Q: The target is a putative hemerythrin-like metal-binding domain from Alphaproteobacteria, and the binder is an antibody Fv. What chemical problem does the site pose?
Target sequence: MTRLKWKDEYSVGDGEIDRQHQNLFSLIDRLEDHDLDASALAITFDKLDLYVGEHFADEEEKLIACNYDDLDAHIRQHNEFRDWLNTAKESFKSANEANMSIGSNVHDFLRDWLLSHILTADQAYKDWINK
Starting design, HC then LC: VH: EVKLLESGGGLVKPGGSLKLSCTASGITVELYIMSWVRQIPEKRLEWVASITQDGSTYYPDSVAGRFTISRDNVRNILYLQMSSLRSEDTALYYCARGFDMDYWGQGTLVTVSS VL: DIVMTQAAFSNPVTLGTSASISCRSTKSLLESNGVGDLYWYLQKPGQSPQLLIYQISKLASGVPNRFSSSGSGTDFTLRISRVEAEDVGVYYCAQQVGLSITFGGGTKLEIK

A: The site is mostly helical, with acids and bases crowded around small greasy patches. A binder must meet each charge with a suitable partner and also cover the greasy parts. Both the structures and the changes in binding discussed here are computed, not measured in a lab. Residues are numbered sequentially along each chain.

Q: Start with HC Tyr32, in CDR-H1. It packs on target Glu54, Ala57 and Asp58 and hydrogen-bonds to Asp58. What does Y32N do?

A: Predicted binding is weaker, so the starting design remains the best design so far. HC Asn32 only grazes Glu54 and Asp58, and the hydrogen bonds are gone. Asn is polar too, but probably too small to replace Tyr's broad ring.

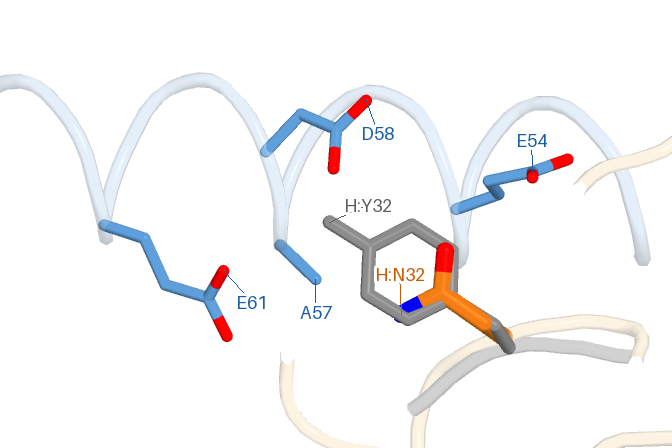
HC Y32N beside target Glu54, Ala57, Asp58 and Glu61, with the old side chain gray, the new one orange and the target blue. Each close-up shows one of several predicted models, with close polar atoms joined by dashes; some don't hold up in repeat predictions, and the text doesn't count them.

Q: Now LC Glu31, in CDR-L1, which has no steady contact with the target. What if the substitution is E31W?

A: This mutant is predicted to bind much more strongly and becomes the best design so far. LC Trp31 packs on target Ser26, Leu27 and Arg30. Nearby, LC Ser32 gains a hydrogen bond to Asp33, and LC Asn33 gains one to Asp29 and another to the backbone of Ser26. Some contacts disappear, including HC Phe99's packing on Leu50. A likely reason for the net gain is that a large aromatic surface now covers ground that Glu left open.

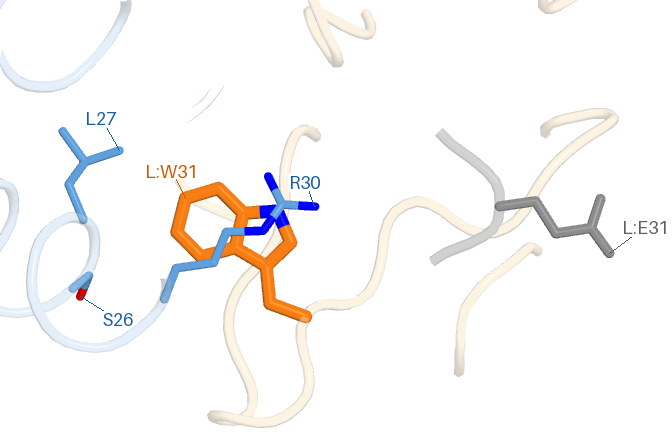
LC E31W beside target Ser26, Leu27 and Arg30, with the old binder laid onto the new pose.

Q: The next mutant has two substitutions, HC F99N + LC N33D. HC Phe99, in CDR-H3, packs on target Lys47 and Tyr51, and its backbone hydrogen-bonds to Glu54. LC Asn33 bonds to Asp29 and to the backbone of Ser26. What happens?

A: Predicted binding is weaker, and neither substitution is kept. HC Asn99 retains the backbone bond but loses the packing, while LC Asp33 loses both its bonds and sits only loosely near Arg3. Loss of greasy surface on one chain and an added negative charge near target acids on the other could each contribute; the pair cannot be separated.

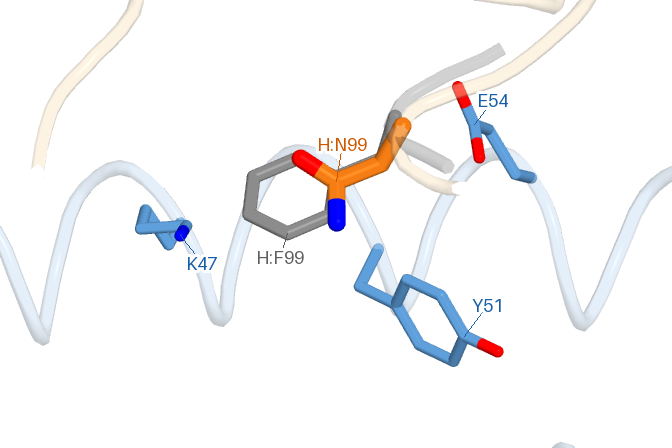
HC F99N beside target Lys47, Tyr51 and Glu54.

Q: Back to HC Phe99, with its packing and backbone bond intact. What about F99L alone?

A: Stronger, according to the prediction, so HC Leu99 is carried forward. It packs on target Lys47 and Tyr51 and keeps the backbone bond to Glu54, just as Phe does. The contacts therefore don't explain the gain; they show only that a greasy side chain without a ring can fill this role.

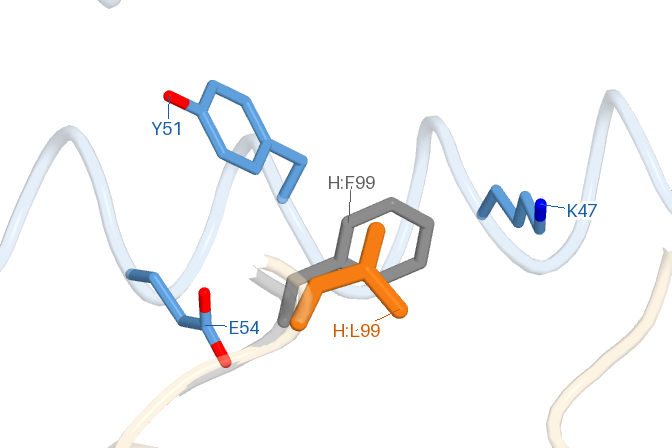
HC F99L beside target Lys47, Tyr51 and Glu54.

Q: LC Asp37, in CDR-L1, forms a salt bridge with target Lys47. What does D37G do?

A: It weakens predicted binding, and Asp stays. LC Gly37 has no steady contact, and LC Val97 also loses its backbone hydrogen bond to Lys47. The simplest inference is that Lys47 misses its negative partner.

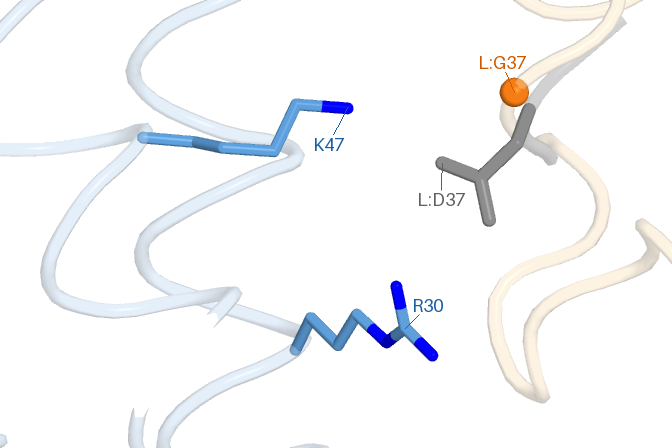
LC D37G beside target Arg30 and Lys47.

Q: Another pair: HC I33V + LC Y54I. HC Ile33, in CDR-H1, makes a backbone hydrogen bond to target Glu54. LC Tyr54, a framework residue, packs on Arg19 and Asn23. Where does this lead?

A: To stronger predicted binding, and both substitutions enter the best design so far. HC Val33 keeps its backbone bond and now packs on target Leu50. LC Ile54 has only a faint contact with Asn23, though LC Lys58 gains a hydrogen bond to the backbone of Gln22. Val against Leu is a sound greasy match, but nothing here shows which substitution helps.

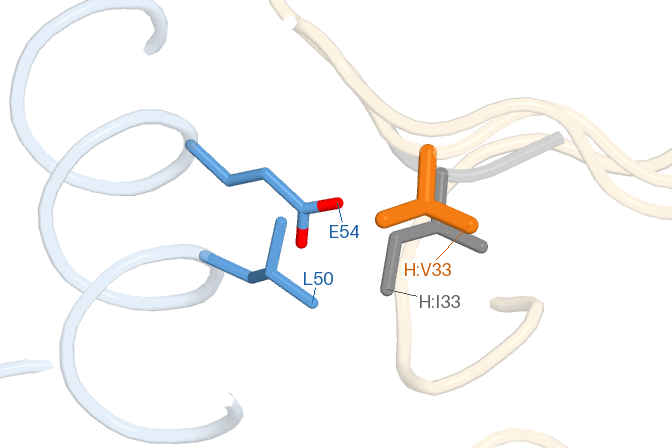
HC I33V beside target Leu50 and Glu54.

Q: LC Leu99, in CDR-L3, packs on target Leu50. Does L99V change anything?

A: Predicted binding is about the same, so Leu stays. LC Val99 meets Leu50 only lightly, presumably because it is shorter. That lost contact seems to carry little weight.

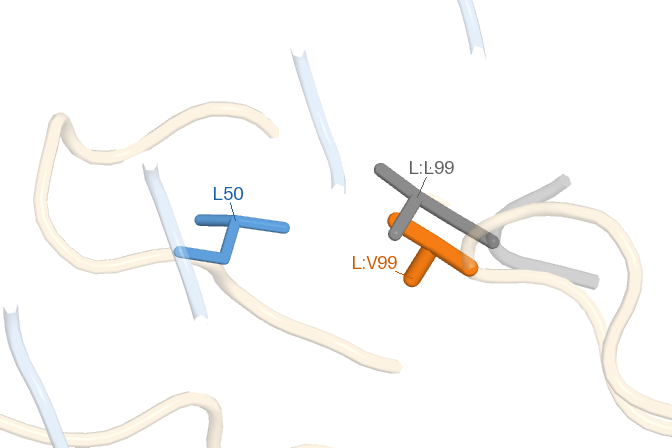
LC L99V beside target Leu50.

Q: HC Leu31, in CDR-H1, packs on target Ala57. What about L31K?

A: There is no real change, and the substitution is not adopted. HC Lys31 still packs on Ala57, and LC Ser32 gains a backbone hydrogen bond to Arg3. Lys has a long carbon chain, which may be why it can stand in for Leu here.

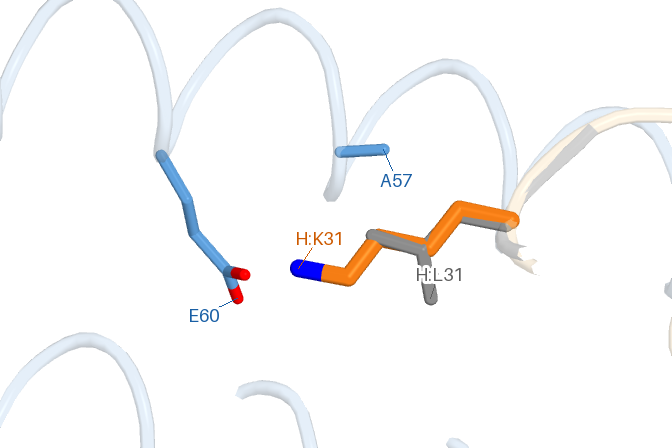
HC L31K beside target Ala57 and Glu60.

Q: And an aromatic at the same place, L31F?

A: Again the prediction hardly moves, and HC Leu31 remains. HC Phe31 packs on target Ala57 as well. Ala is small, so it may offer little for a larger side chain to exploit.

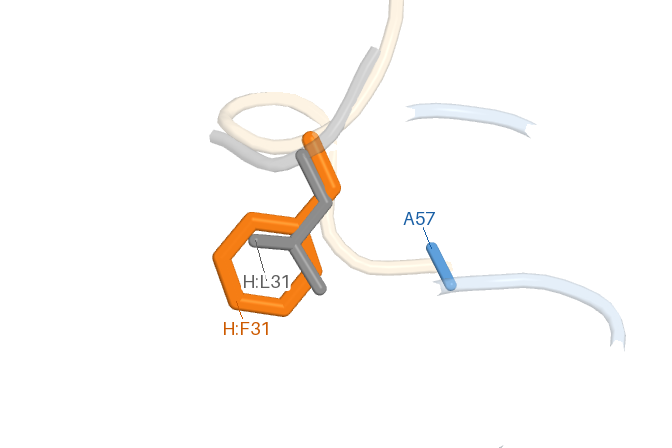
HC L31F beside target Ala57.

Q: Next come HC G98A + LC S32T. HC Gly98, in CDR-H3, lies close to target Glu54 with little contact, and LC Ser32 hydrogen-bonds to Asp33. How does the pair fare?

A: Predicted binding is weaker, and the best design so far is unchanged. HC Ala98 still has only slight contact with Glu54. LC Thr32 keeps the bond to Asp33 and packs on it too, but HC Leu99 no longer packs on Lys47. That loss may matter, though which substitution causes it is unclear.

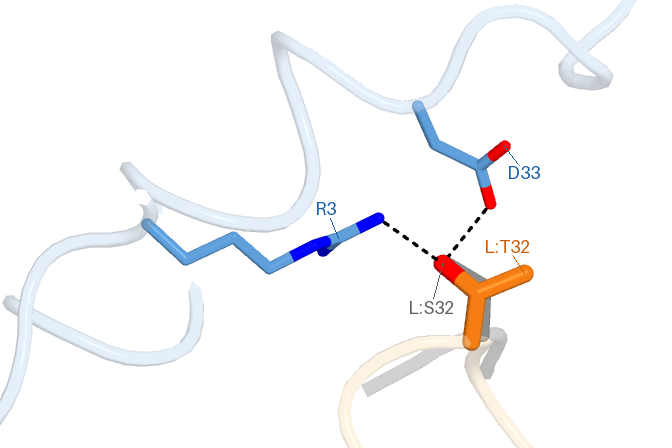
LC S32T beside target Arg3 and Asp33.

Q: LC Gly98, in CDR-L3, makes slight contact with target Ile43 and Lys47. What does G98R bring?

A: Predicted binding is level with the best design so far, which keeps Gly. LC Arg98 hydrogen-bonds to target Ser39 and packs on Ile43. These new contacts bring no predicted gain, and the contacts alone don't say why.

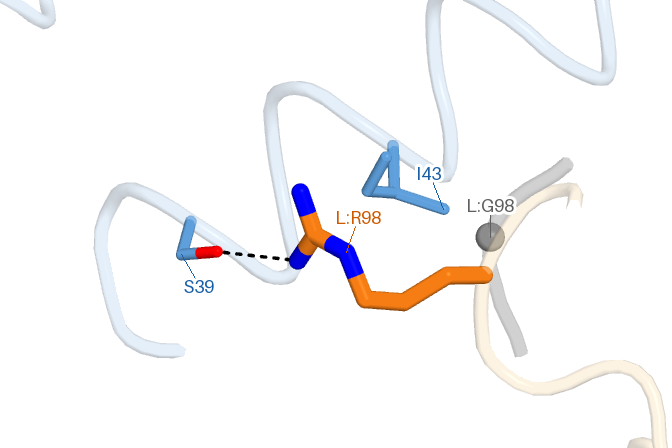
LC G98R beside target Ser39 and Ile43.

Q: What about LC S32I + S61N? LC Ser32 hydrogen-bonds to target Asp33, while LC Ser61, in CDR-L2, sits lightly against Glu16 and Arg19.

A: The mutant is predicted to bind about equally well, so neither substitution is kept. LC Ile32 packs on Asp33 but cannot hydrogen-bond through its side chain. LC Asn61 packs on Glu16 and bonds to Arg19. LC Asn33 swaps its bond to Asp29 for packing on Arg3, and LC Lys58 loses its bond to Gln22. Gains and losses may simply offset each other.

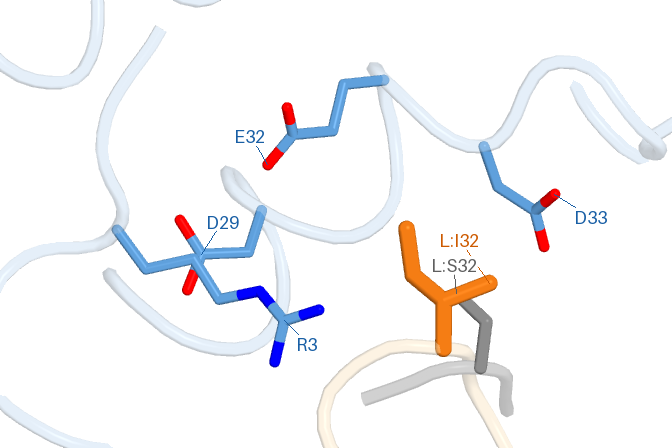
LC S32I beside target Arg3, Asp29, Glu32 and Asp33.

Q: HC Gly98 again, still near target Glu54. What does G98S do on its own?

A: Predicted binding is essentially unchanged, and Gly stays. HC Ser98 does form a hydrogen bond to Glu54. Perhaps it adds little because HC residues 33 and 99 already reach Glu54 through their backbones.

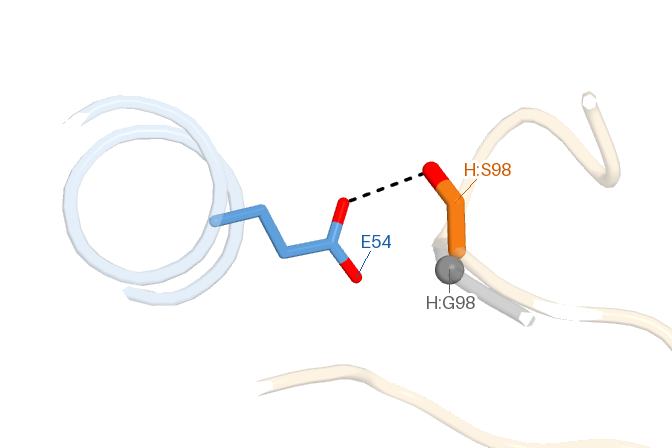
HC G98S beside target Glu54.

Q: Now HC Q53M + L99D. HC Gln53, in CDR-H2, hydrogen-bonds to the backbone of target Leu50. HC Leu99 packs on Lys47, Leu50 and Tyr51, with its backbone bonded to Glu54. What is the result?

A: Much weaker predicted binding, so both residues stay as they were. HC Met53 packs on Leu50 in place of the hydrogen bond. HC Asp99 forms a salt bridge with Lys47 and keeps the backbone bond, but its greasy packing is gone. LC Asp37 also loses its salt bridge with Lys47. A charge probably can't replace Leu's greasy surface, though the two substitutions are not tested apart.

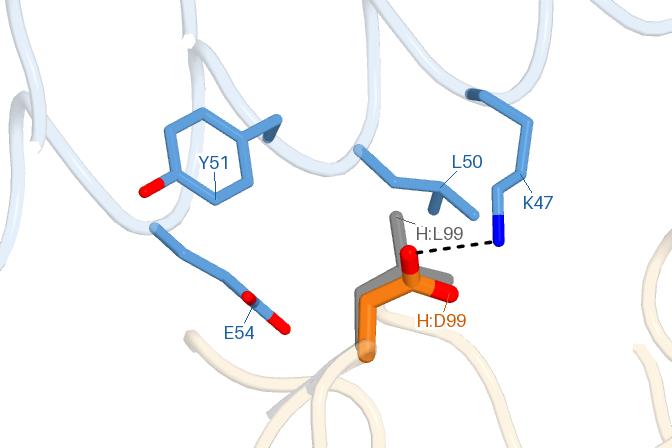
HC L99D beside target Lys47, Leu50, Tyr51 and Glu54.

Q: LC Lys58, in CDR-L2, hydrogen-bonds to target Ser26 and to the backbone of Gln22. What about K58S?

A: The prediction stays about level, and Lys is retained. LC Ser58 reaches only lightly toward Arg19 and Asn23. LC Gln55 gains a hydrogen bond to the backbone of Asn23, which may help make up for the lost bonds.

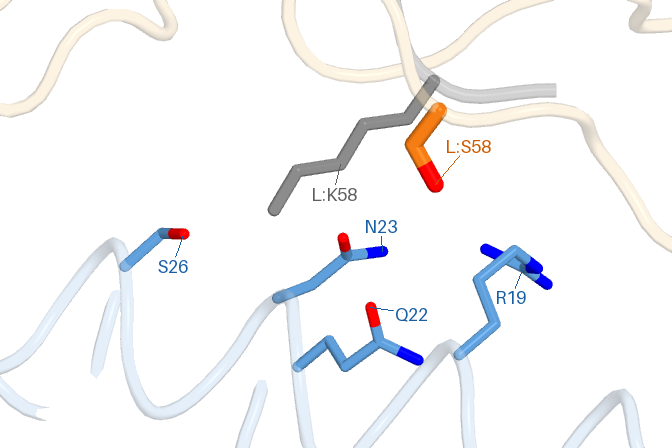
LC K58S beside target Arg19, Gln22, Asn23 and Ser26.

Q: Finally, LC Leu99 once more, packing on target Leu50. What does L99Y do?

A: Predicted binding is about the same, and Leu stays. LC Tyr99 turns to Asp46, packing on it and hydrogen-bonding to it. LC Gly98 gains a backbone hydrogen bond to Lys47, while LC Asp37 loses its salt bridge there and LC Asn33 its bond to Asp29. The new polar contacts may balance those losses.

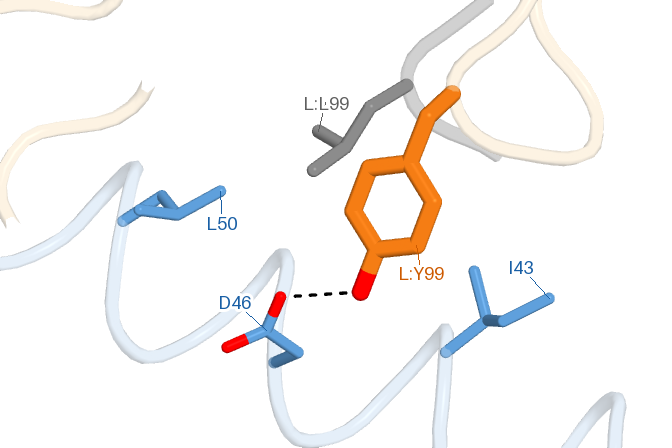
LC L99Y beside target Ile43, Asp46 and Leu50.

Q: So which design ends up best?

A: The one carrying LC E31W, HC F99L, HC I33V and LC Y54I. Its predicted binding is much stronger than the starting design's.
Final design, HC then LC: VH: EVKLLESGGGLVKPGGSLKLSCTASGITVELYVMSWVRQIPEKRLEWVASITQDGSTYYPDSVAGRFTISRDNVRNILYLQMSSLRSEDTALYYCARGLDMDYWGQGTLVTVSS VL: DIVMTQAAFSNPVTLGTSASISCRSTKSLLWSNGVGDLYWYLQKPGQSPQLLIIQISKLASGVPNRFSSSGSGTDFTLRISRVEAEDVGVYYCAQQVGLSITFGGGTKLEIK

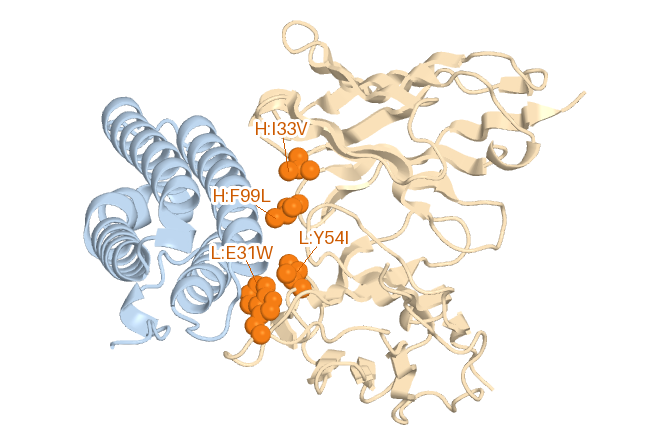
The whole final complex, target pale blue and binder pale orange, with the side chains that differ from the start as orange spheres.

Q: What does this target want from a binder?

A: The predictions favor a greasy core framed by polar partners. At HC 99, a greasy side chain should cover target Lys47, Leu50 and Tyr51: Leu beats Phe, while Asn and Asp appear only in weaker mutants, each with a second substitution. HC Val33 fits beside Leu50, though its benefit is not separated from that of LC Ile54.

At HC 32, Tyr suits Glu54, Ala57 and Asp58 better than the smaller Asn. At LC 31, a broad aromatic, Trp, is favored over Glu. At LC 37, Asp is favored over Gly as a partner for Lys47, although the LC L99Y mutant loses that salt bridge without a predicted penalty.

Other places are forgiving. HC 31 accepts Leu, Lys or Phe; LC 99 accepts Leu, Val or Tyr; LC 58 accepts Lys or Ser; and LC 98 accepts Gly or Arg. New contacts there bring no predicted gain.

What to avoid is trading the greasy contact at HC 99 for polarity or charge. More negative charge near the target's acids also looks risky: LC Asp33 appears only in a weaker pair, and HC Asp102 still sits near target Glu16, an untested spot.